Target: Zinc-responsive transcriptional regulator, from Pirellulaceae
Target sequence: MSVDERQAKPRFIDMLRVGEAADFLGVCKETLRNWDRSGKLVPKRNPVTGYRYYKQEDLERFFKKVVEERGDA
Starting nanobody: QVQLQESGGGLVQPGGSLRLSCAASGSSSGPYNMGWYRQTPGNQRELVATITSFGYTLYADSLKGRFTISRENAENTVYLQMNSLKPEDTAIYYCKYFRLDGLGRTEDYWGQGTQVTVSS

The two are predicted to dock like this:
Amino acid sequence: MSVDERQAKPRFIDMLRVGEAADFLGVCKETLRNWDRSGKLVPKRNPVTGYRYYKQEDLERFFKKVVEERGDA
Amino acid sequence: QVQLQESGGGLVQPGGSLRLSCAASGSSSGPYNMGWYRQTPGNQRELVATITSFGYTLYADSLKGRFTISRENAENTVYLQMNSLKPEDTAIYYCKYFRLDGLGRTEDYWGQGTQVTVSS
Repeated sequence: MSVDERQAKPRFIDMLRVGEAADFLGVCKETLRNWDRSGKLVPKRNPVTGYRYYKQEDLERFFKKVVEERGDA
Repeated sequence: QVQLQESGGGLVQPGGSLRLSCAASGSSSGPYNMGWYRQTPGNQRELVATITSFGYTLYADSLKGRFTISRENAENTVYLQMNSLKPEDTAIYYCKYFRLDGLGRTEDYWGQGTQVTVSS
């Protein structure tokens, strides 16, 4: 998608539920729950279904920060 | 204890291609991530690409389009396909295996590195 259409779309199109977000970040769901409770990474709620979701762009930003900070271990 | 074995490095001419492999052994249950980093003398290791357990990939911006990371979950192996290689890509390439825990800490494991040299 970085090709180009530039993410020019004006709204969220890649929303991941808790299980998909856990897979994206390489953690278990309980890790995400802990981060939600601690405020480290907080999901939004779908106003229609009430389910928690994460925007893919927010997960990418979070993950990129993590992998860049750990690159010199 | 996770052990990583990289392979596939070597000498290649500019414009050429190489495919790096990294096999993980000793992994436990649960999701994990793998990736490739590279390092030249006197510099810090820099991110090349990572791939999550679900298959999402992230690349360093400067390398997108030339390098592709993939994984074979049945064999706990990650690959880096490197195309259109340039002399600037000469480096030691390191495989990384890591997890995040509930406290934000990781268990990081690194391979020994495989040399990639791009020279005419």

Every structure and outcome below was computed, not measured, so the binding effects are model predictions and experiments could show something different. Residues are numbered sequentially along each chain.

## Round 1: positions 33, 52 and 101

Three changes went in together: p.Asn33Ile in CDR1, p.Thr52Asn in CDR2 and p.Asp101Arg in CDR3. Predicted binding was essentially unchanged. In the starting nanobody, the Asn33 side chain hydrogen-bonded to the backbone of the target's Leu25 and lay against its Phe63. Thr52 bonded to the backbone of the target's Phe24, touching Phe24 and Phe63, while Asp101 sat at the margin near Thr31 and Trp35. The model could not place the new side chains reliably, so the contacts don't explain the result. The start remained the best design so far.

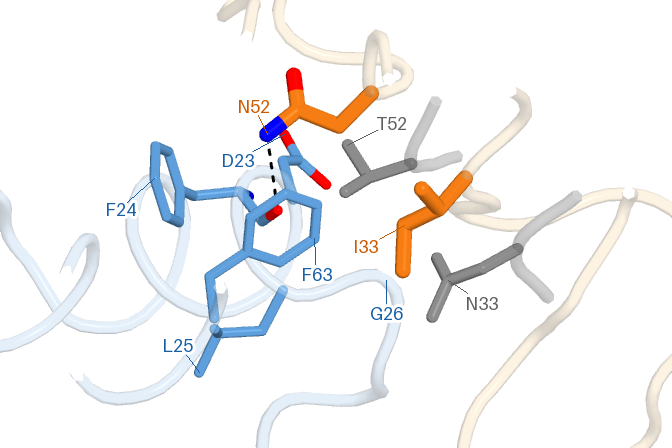
p.Thr52Asn and p.Asn33Ile near the target's Phe24, Leu25 and Phe63, with old side chains in gray, new ones in orange and target residues in blue. Each close-up shows one of several predicted models, with close polar atoms joined by dashes; the discussion ignores those that don't recur across predictions.

## Round 2: positions 53, 56 and 98

This round combined p.Ser53Gly and p.Tyr56Pro in CDR2 with p.Phe98Gly in CDR3. The trio is predicted to bind more weakly. Before the changes, the Ser53 side chain hydrogen-bonded to the backbone of the target's Asp23, Tyr56 rested on Leu16 and Phe24, and Phe98 covered Phe63 and Val67. No dependable pose came back for the variant. One plausible reason is the loss of side-chain surface at all three positions, though their shares can't be separated. The start was kept.

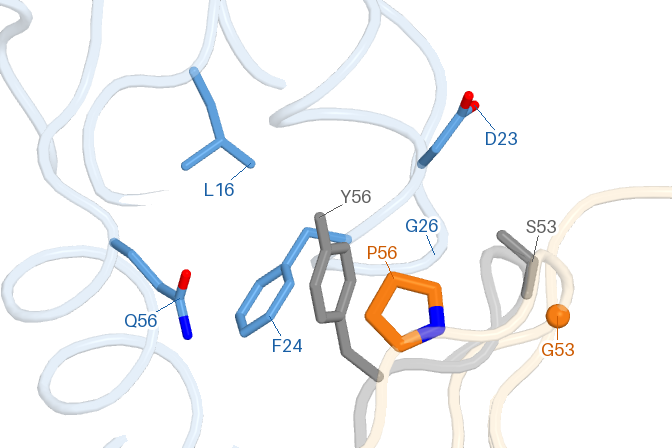
p.Tyr56Pro and p.Ser53Gly, shown with the target's Leu16, Asp23 and Phe24.

## Round 3: positions 101 and 108

Two CDR3 changes were paired, p.Asp101Glu and p.Asp108Lys. The modelled interaction came out about as strong as before. Residue 101 stayed at the edge of the interface, near the target's Thr31 and Trp35. At 108, the acid had formed a salt bridge with the target's Arg70; the new lysine formed one with Asp72 instead. The pose shifted, with the binder's Tyr56 gaining contact with Glu60 and Phe63, while Gly102 lost its backbone hydrogen bond to Trp35. Trading one salt bridge for another may be why little changed. The start stayed in place.

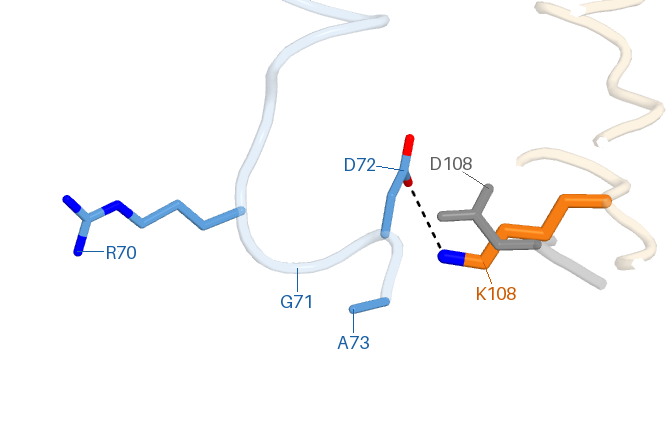
p.Asp108Lys beside the target's Arg70 and Asp72.

## Round 4: positions 52, 56 and 102

Here p.Thr52Ser and p.Tyr56Arg in CDR2 joined p.Gly102Ile in CDR3. No clear difference in binding was predicted. Ser52 hydrogen-bonded to the backbone of the target's Asp23, where Thr52 had used that of Phe24. Arg56 gave up Leu16 but bonded to the backbone of Phe24 and lay along Phe24 and Phe63. Ile102 kept the backbone bond to Trp35 and added contact with the target's Asn34. Elsewhere, the binder's Pro31 gained Cys28 and Thr50 lost Val67. Replacement contacts probably offset the lost ones. The start carried on unchanged.

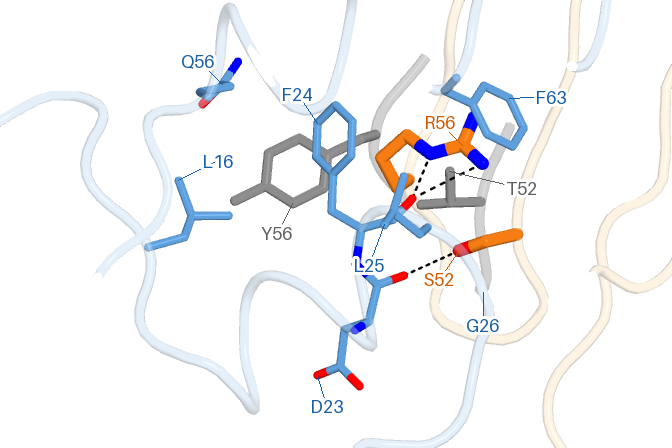
p.Tyr56Arg and p.Thr52Ser near the target's Asp23, Phe24 and Phe63.

## Round 5: positions 32 and 54

The changes were p.Tyr32Ser in CDR1 and p.Phe54Ile in CDR2. Predicted binding again held level. Tyr32 had only grazed the target's Gly26, and Ser32 made no lasting contact. Phe54 had rested on Asp23; Ile54 touched both Asp23 and Phe24. The binder's Tyr56 picked up Glu60, while Pro31 let go of Val27. Isoleucine is also nonpolar, which may be why the swap at 54 was tolerated. The start was still the best design so far.

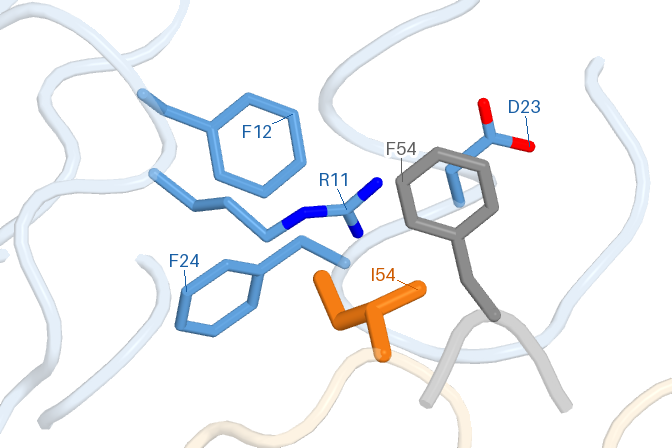
p.Phe54Ile, with the target's Asp23 and Phe24 nearby.

## Round 6: positions 56 and 96

This time p.Tyr56Gly in CDR2 came with p.Lys96Leu in CDR3. The pair is computed to be neither favorable nor unfavorable. Tyr56 had been in contact with the target's Leu16 and Phe24, and Lys96 had sat at the fringe near Val67 and Arg70. Without a trustworthy pose for the variant, the contacts can't show how the loss of the tyrosine side chain was absorbed. Neither change was carried forward.

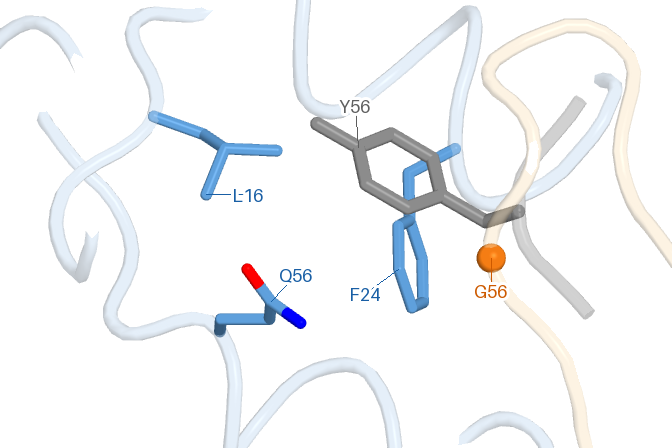
p.Tyr56Gly, shown with the target's Leu16 and Phe24.

## Round 7: positions 53 and 106

The two changes were p.Ser53Pro in CDR2 and p.Thr106Lys in CDR3. Together they are predicted to boost binding by a large margin. Ser53 had hydrogen-bonded to the backbone of the target's Asp23; Pro53 instead rested on Asp23 and Gly26. Thr106 lost its hydrogen bond to Arg70, and Lys106 found no stable partner. The pose shifted, bringing the binder's Phe54 onto Leu16 and Phe24 and Tyr37 onto Asp72. In exchange, Tyr37 lost its bond to the backbone of Val67, Thr50 lost contact with Val67, and Phe98 lost Phe63. The extra nonpolar contact around 53 and 54 may account for the gain, but the pair was never split. Both changes were carried forward in the new best design so far.

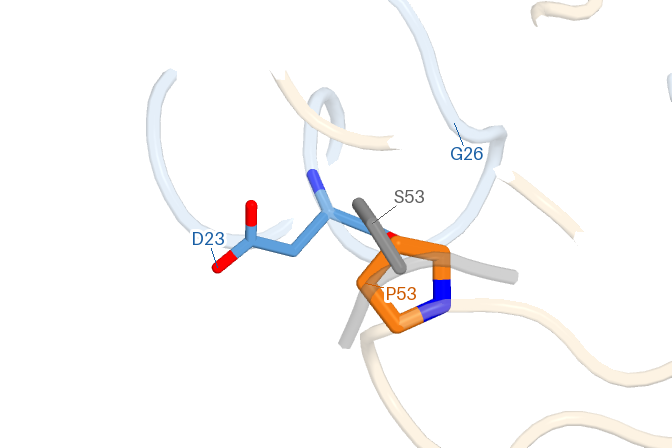
p.Ser53Pro against the target's Asp23 and Gly26.

## Round 8: positions 54 and 96

Next came p.Phe54Arg in CDR2 and p.Lys96Leu in CDR3. Predicted binding was weaker. Phe54 had touched the target's Leu16, Asp23 and Phe24, and shared a backbone-to-backbone hydrogen bond with Asp23. Arg54 made a salt bridge with Asp23 but lost the other two residues and the backbone bond. Leu96 rested on Arg70, where Lys96 had been an unhelpful like charge. The binder's Pro31 and Asn33 also lost their contacts with Gly26, Val27 and the backbone of Leu25. A charged side chain probably suits nonpolar Leu16 and Phe24 less well than phenylalanine. The round 7 design was retained.

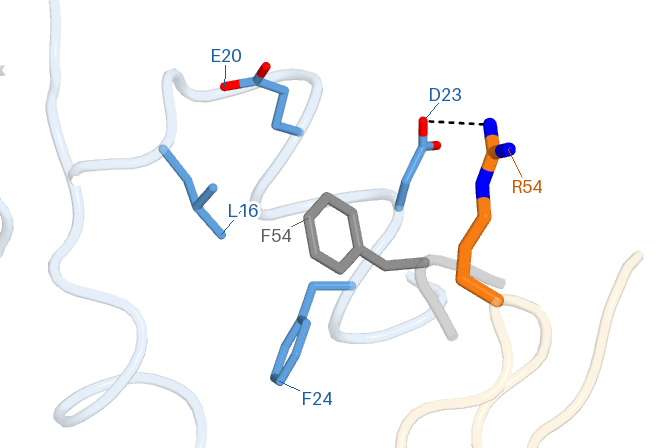
p.Phe54Arg near the target's Leu16, Asp23 and Phe24.

## Round 9: positions 56 and 100

Two changes to bulkier side chains were combined, p.Tyr56Trp in CDR2 and p.Leu100Phe in CDR3. The modelled interaction got much weaker. Tyr56 had touched the target's Phe24, Glu60 and Phe63; Trp56 reached only Phe24 and Gln56. Leu100 had sat among Leu25, Phe62, Phe63 and Val66, with a backbone-to-backbone bond to Gly26. Phe100 met Val27, Trp35 and Val66 in a shifted pose. Backbone bonding between residue 54 and Asp23 disappeared, as did the Thr52 bond to Phe24. The larger side chains may not fit where the old ones did. The round 7 design held its place.

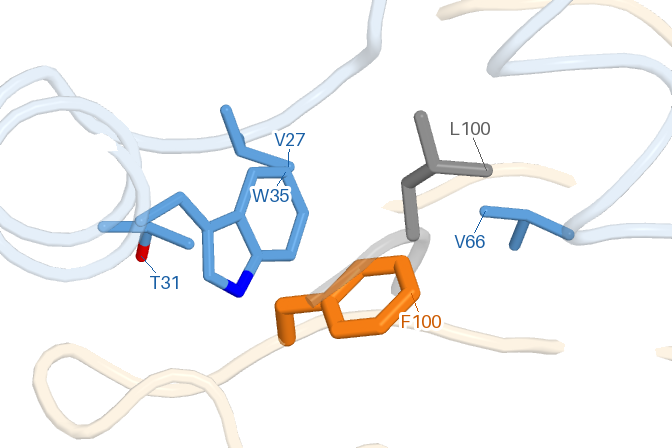
p.Leu100Phe with the target's Val27, Trp35 and Val66, the old binder laid onto the new pose.

## Round 10: positions 54, 98 and 105

Three changes were made at once: p.Phe54Tyr in CDR2, and p.Phe98Trp and p.Arg105Gly in CDR3. This combination is predicted to bind more tightly. Tyr54 kept every contact of Phe54, including the backbone bond to the target's Asp23, and added Glu20. Trp98 covered Phe63, Val67 and Arg70, where Phe98 had only brushed Arg70. Gly105 remained marginal, near Arg70. The binder's Leu100 also gained Val27, while Asp101 lost Trp35. Tryptophan's larger aromatic surface is a likely contributor, though the three changes weren't isolated. All three joined the best design so far.

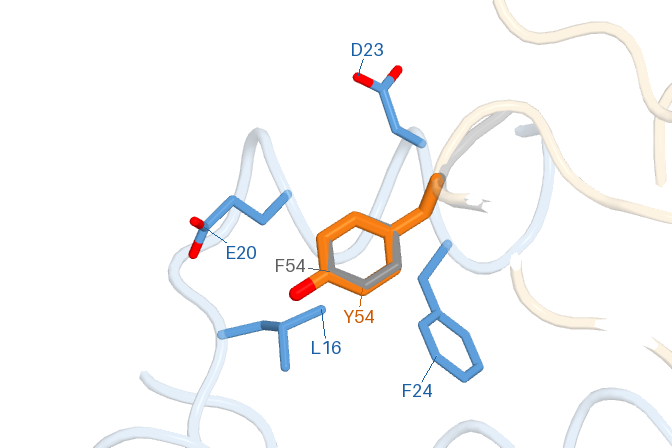
p.Phe54Tyr among the target's Leu16, Glu20, Asp23 and Phe24.

## Round 11: positions 100 and 108

Both changes fell in CDR3, p.Leu100Arg and p.Asp108Tyr. They are computed to be strongly unfavorable. Leu100 had nestled among the target's Leu25, Val27, Phe62, Phe63 and Val66, while its backbone bonded to Gly26 and Arg70. Asp108 had held a salt bridge with Arg70. The variant's pose was too uncertain to read, but placing a charged arginine among those nonpolar residues is a reasonable suspect. The round 10 design stayed on as the best.

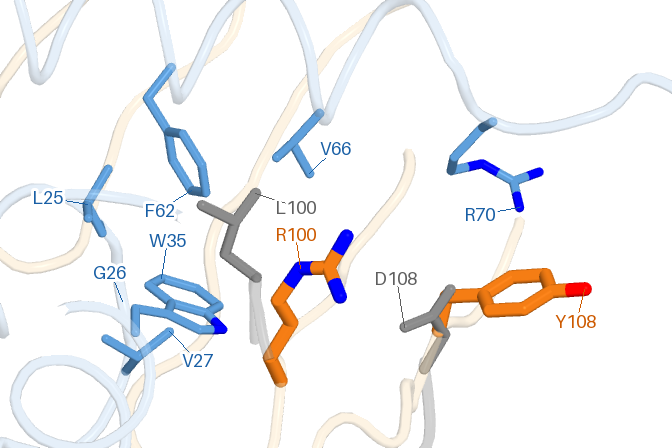
p.Leu100Arg and p.Asp108Tyr near the target's Leu25, Phe62, Val66 and Arg70.

## Round 12: positions 54 and 98

Two of the round 10 changes were reversed here, through p.Tyr54Phe in CDR2 and p.Trp98Phe in CDR3. Predicted binding barely moved. Phe54 lost the target's Glu20 but kept Leu16, Asp23, Phe24 and the backbone bond. Phe98 made only slight contact with Phe63, Val67 and Arg70, and the binder's Leu100 lost Val27. Phenylalanine preserves an aromatic, nonpolar side chain at both positions, which may be enough. The best design so far kept Tyr54 and Trp98.

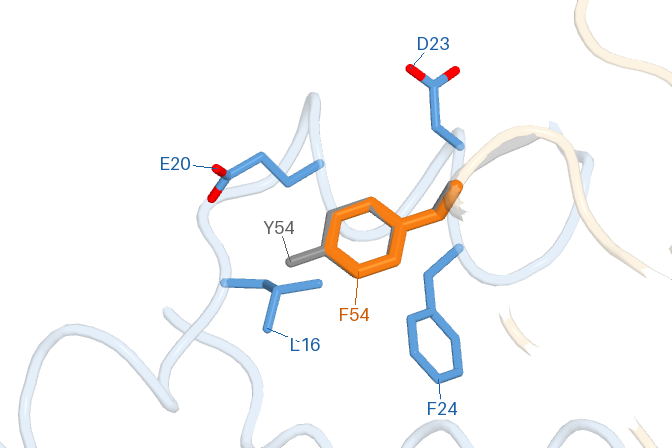
p.Tyr54Phe beside the target's Leu16, Glu20, Asp23 and Phe24.

## Round 13: positions 54 and 56

The CDR2 changes p.Tyr54Phe and p.Tyr56Arg were tested as a pair. Together, they are predicted to diminish binding greatly. Tyr54 had contacted the target's Leu16, Glu20, Asp23 and Phe24, and Tyr56 had touched Phe24, Glu60 and Phe63. No reliable pose was available. Since p.Tyr54Phe had been tolerated alongside p.Trp98Phe, Arg56 draws suspicion, yet the same residue was harmless in round 4's different setting. The cause stays open, and the round 10 design was kept.

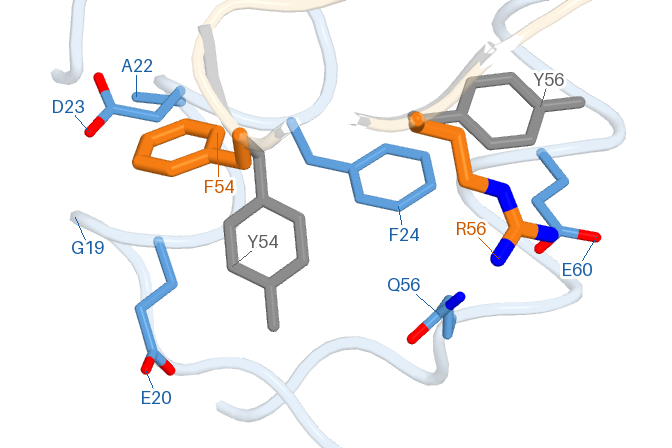
p.Tyr54Phe and p.Tyr56Arg near the target's Glu20, Phe24 and Glu60, the variant laid onto the earlier design's pose.

## Round 14: positions 99, 100 and 102

Three neighboring CDR3 positions changed: p.Arg99His, p.Leu100Arg and p.Gly102Pro. Predicted binding was far weaker. The backbones of Arg99, Leu100 and Gly102 had all hydrogen-bonded to the target's Arg70, and the Leu100 side chain had filled the nonpolar area around Leu25, Phe62 and Phe63. The model offered no confident placement for the variant. As in round 11, a charged side chain at 100 looks like a poor match for that area, though the other changes may matter too. None was adopted.

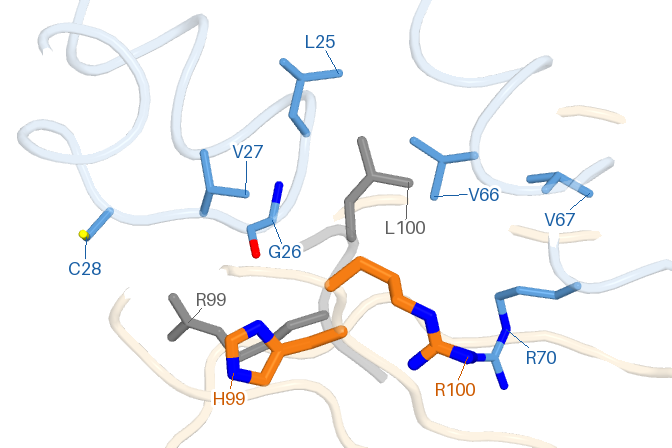
p.Leu100Arg and p.Arg99His near the target's Leu25, Val27, Val66 and Arg70.

## Round 15: positions 53, 54 and 102

This set held p.Pro53Leu and p.Tyr54Glu in CDR2 and p.Gly102Glu in CDR3. The modelled interaction weakened sharply. Leu53 lost the steady contact Pro53 had made with the target's Asp23 and Gly26. Glu54 merely skimmed Asp23 and Phe24. Glu102 did gain a salt bridge with Arg70, but the binder's Asn33 and Thr52 lost their bonds to the backbones of Leu25 and Phe24. A negative charge at 54, close to the target's acidic Asp23, is a likely problem. The best design so far was unchanged.

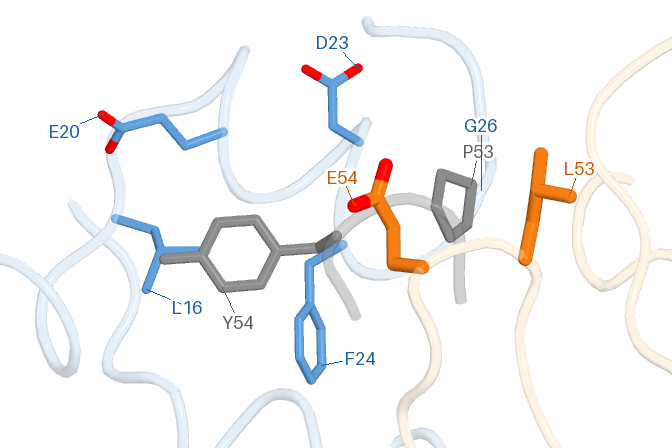
p.Tyr54Glu and p.Pro53Leu near the target's Glu20, Asp23, Phe24 and Gly26.

## Round 16: positions 50, 100 and 101

The changes were p.Thr50Ser in CDR2, with p.Leu100Tyr and p.Asp101Ser in CDR3. As a group they are predicted to bind much more weakly. Ser50 still touched the target's Phe63. Tyr100, however, contacted only Val27 and Trp35, missing the nonpolar group Leu100 had met. Asp101 had bonded to Thr31 and to the backbone of Cys28; Ser101 kept only a backbone bond to Thr31. The larger, more polar tyrosine may suit Leu100's place poorly, but the loss at 101 could count as well. The round 10 design remained.

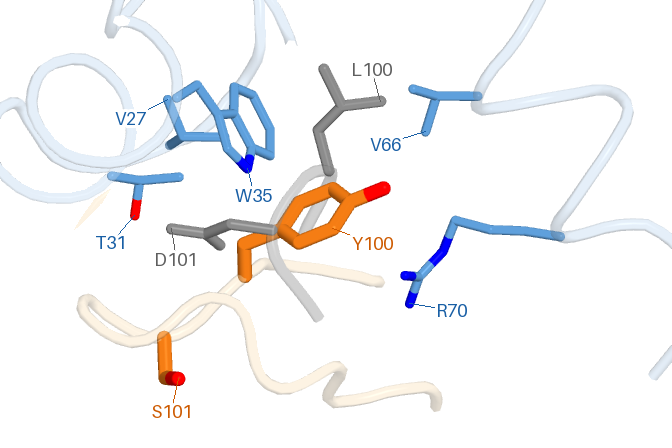
p.Leu100Tyr and p.Asp101Ser near the target's Val27, Thr31 and Trp35, the old binder laid onto the new pose.

## Round 17: positions 56, 99 and 101

Here p.Tyr56Val in CDR2 was joined by p.Arg99Trp and p.Asp101Leu in CDR3. The combination is computed to be highly unfavorable. Tyr56 had touched the target's Phe24, Glu60 and Phe63, the Arg99 backbone had bonded to Arg70, and Asp101 had bonded to Thr31 and the backbone of Cys28. The new pose was unreliable. Leucine's side chain cannot form hydrogen bonds like aspartate's, which may explain part of the loss. All three changes were dropped.

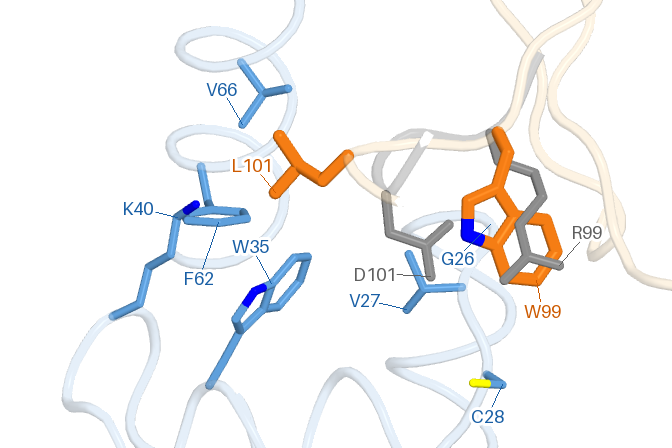
p.Asp101Leu and p.Arg99Trp, shown with the target's Val27, Cys28 and Trp35.

## Round 18: positions 54 and 56

CDR2 was changed twice, by p.Tyr54Asp and p.Tyr56Leu. Predicted binding fell by a wide margin. Leu56 kept all of Tyr56's partners on the target: Phe24, Glu60 and Phe63. Asp54 kept only Phe24, losing Leu16, Glu20, Asp23 and the backbone bond. The binder's Pro31, Asn33 and Pro53 also lost contacts with Val27, Phe63 and Asp23, respectively. As with Glu54, a negative charge near the target's acidic residues probably hurts. The best design so far went on unaltered.

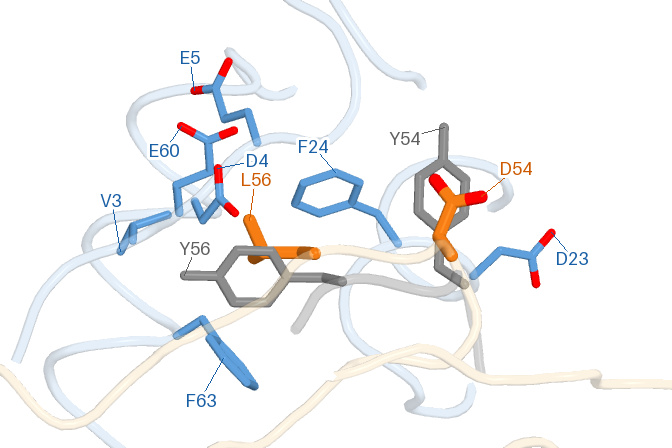
p.Tyr56Leu and p.Tyr54Asp near the target's Asp23, Phe24, Glu60 and Phe63.

## Round 19: positions 99 and 101

The CDR3 pair was p.Arg99Asn and p.Asp101Ile. It is predicted to bind far more weakly. Asn99 kept the backbone bond to the target's Arg70. Ile101 held no lasting contact, losing Val27, Thr31 and the bond to the backbone of Cys28, and the binder's Gly102 lost its backbone bond to Arg70. The missing polar contacts of Asp101 are the likeliest reason. Neither change was kept.

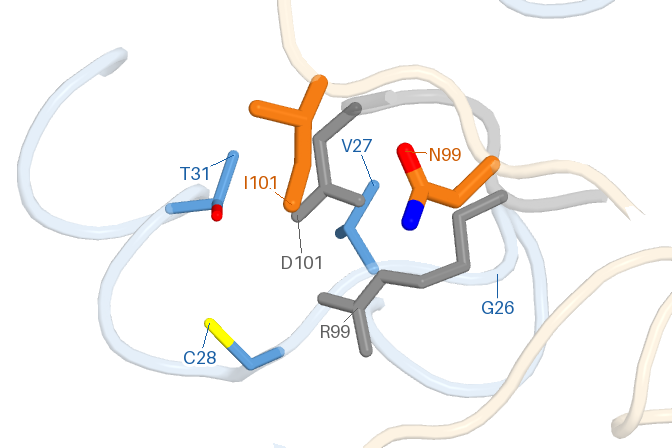
p.Asp101Ile and p.Arg99Asn near the target's Val27, Cys28 and Thr31.

## The final design

The overall best is the round 10 design, which combines p.Ser53Pro, p.Phe54Tyr, p.Phe98Trp, p.Arg105Gly and p.Thr106Lys. It is predicted to bind far more tightly than the start.

Final sequence: QVQLQESGGGLVQPGGSLRLSCAASGSSSGPYNMGWYRQTPGNQRELVATITPYGYTLYADSLKGRFTISRENAENTVYLQMNSLKPEDTAIYYCKYWRLDGLGGKEDYWGQGTQVTVSS

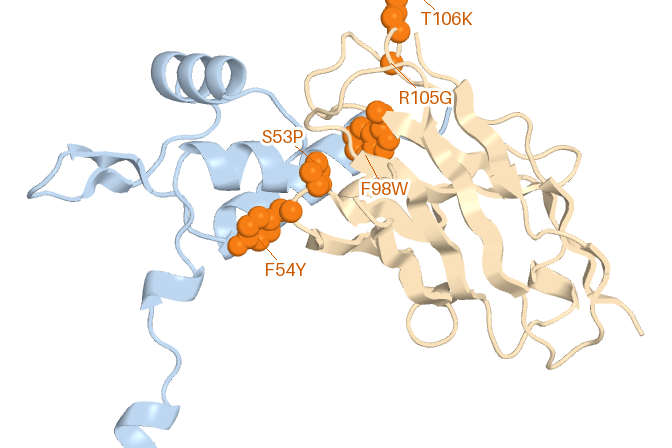
The whole final complex, with the target in pale blue, the binder in pale orange and the side chains that differ from the start as orange spheres.

## What this target wants from a binder

The predictions favor a nonpolar CDR3 residue at 100, set among the target's Leu25, Val27, Phe62, Phe63 and Val66. Leucine is the best choice seen; arginine, phenylalanine and tyrosine all appeared in much weaker combinations. Next to it, Asp101 seems valuable for its polar contacts with Thr31 and Cys28. Changes there mattered little in the start, where it sat at the edge, but every replacement tried in the final design came with a large loss.

In CDR2, position 54 favors an aromatic side chain against Leu16 and Phe24, with tyrosine and phenylalanine hard to tell apart. Charge is best avoided there, above all negative charge near Asp23 and Glu20. Pro53 came in with the largest gain, though its share is unproven. An aromatic residue at 98 suits Phe63 and Val67, and tryptophan makes the fuller contact.

Some positions remain uncertain. Tyr56 could be replaced at little predicted cost early on, while later replacements all came in losing combinations. Asp108 pairs sensibly with the target's Arg70, yet lysine was tolerated there in the start. Asn33 and Thr52 bond to the target's backbone in the final model, but changes to them made no clear difference in the early rounds, so keeping them is a cautious choice rather than a proven need.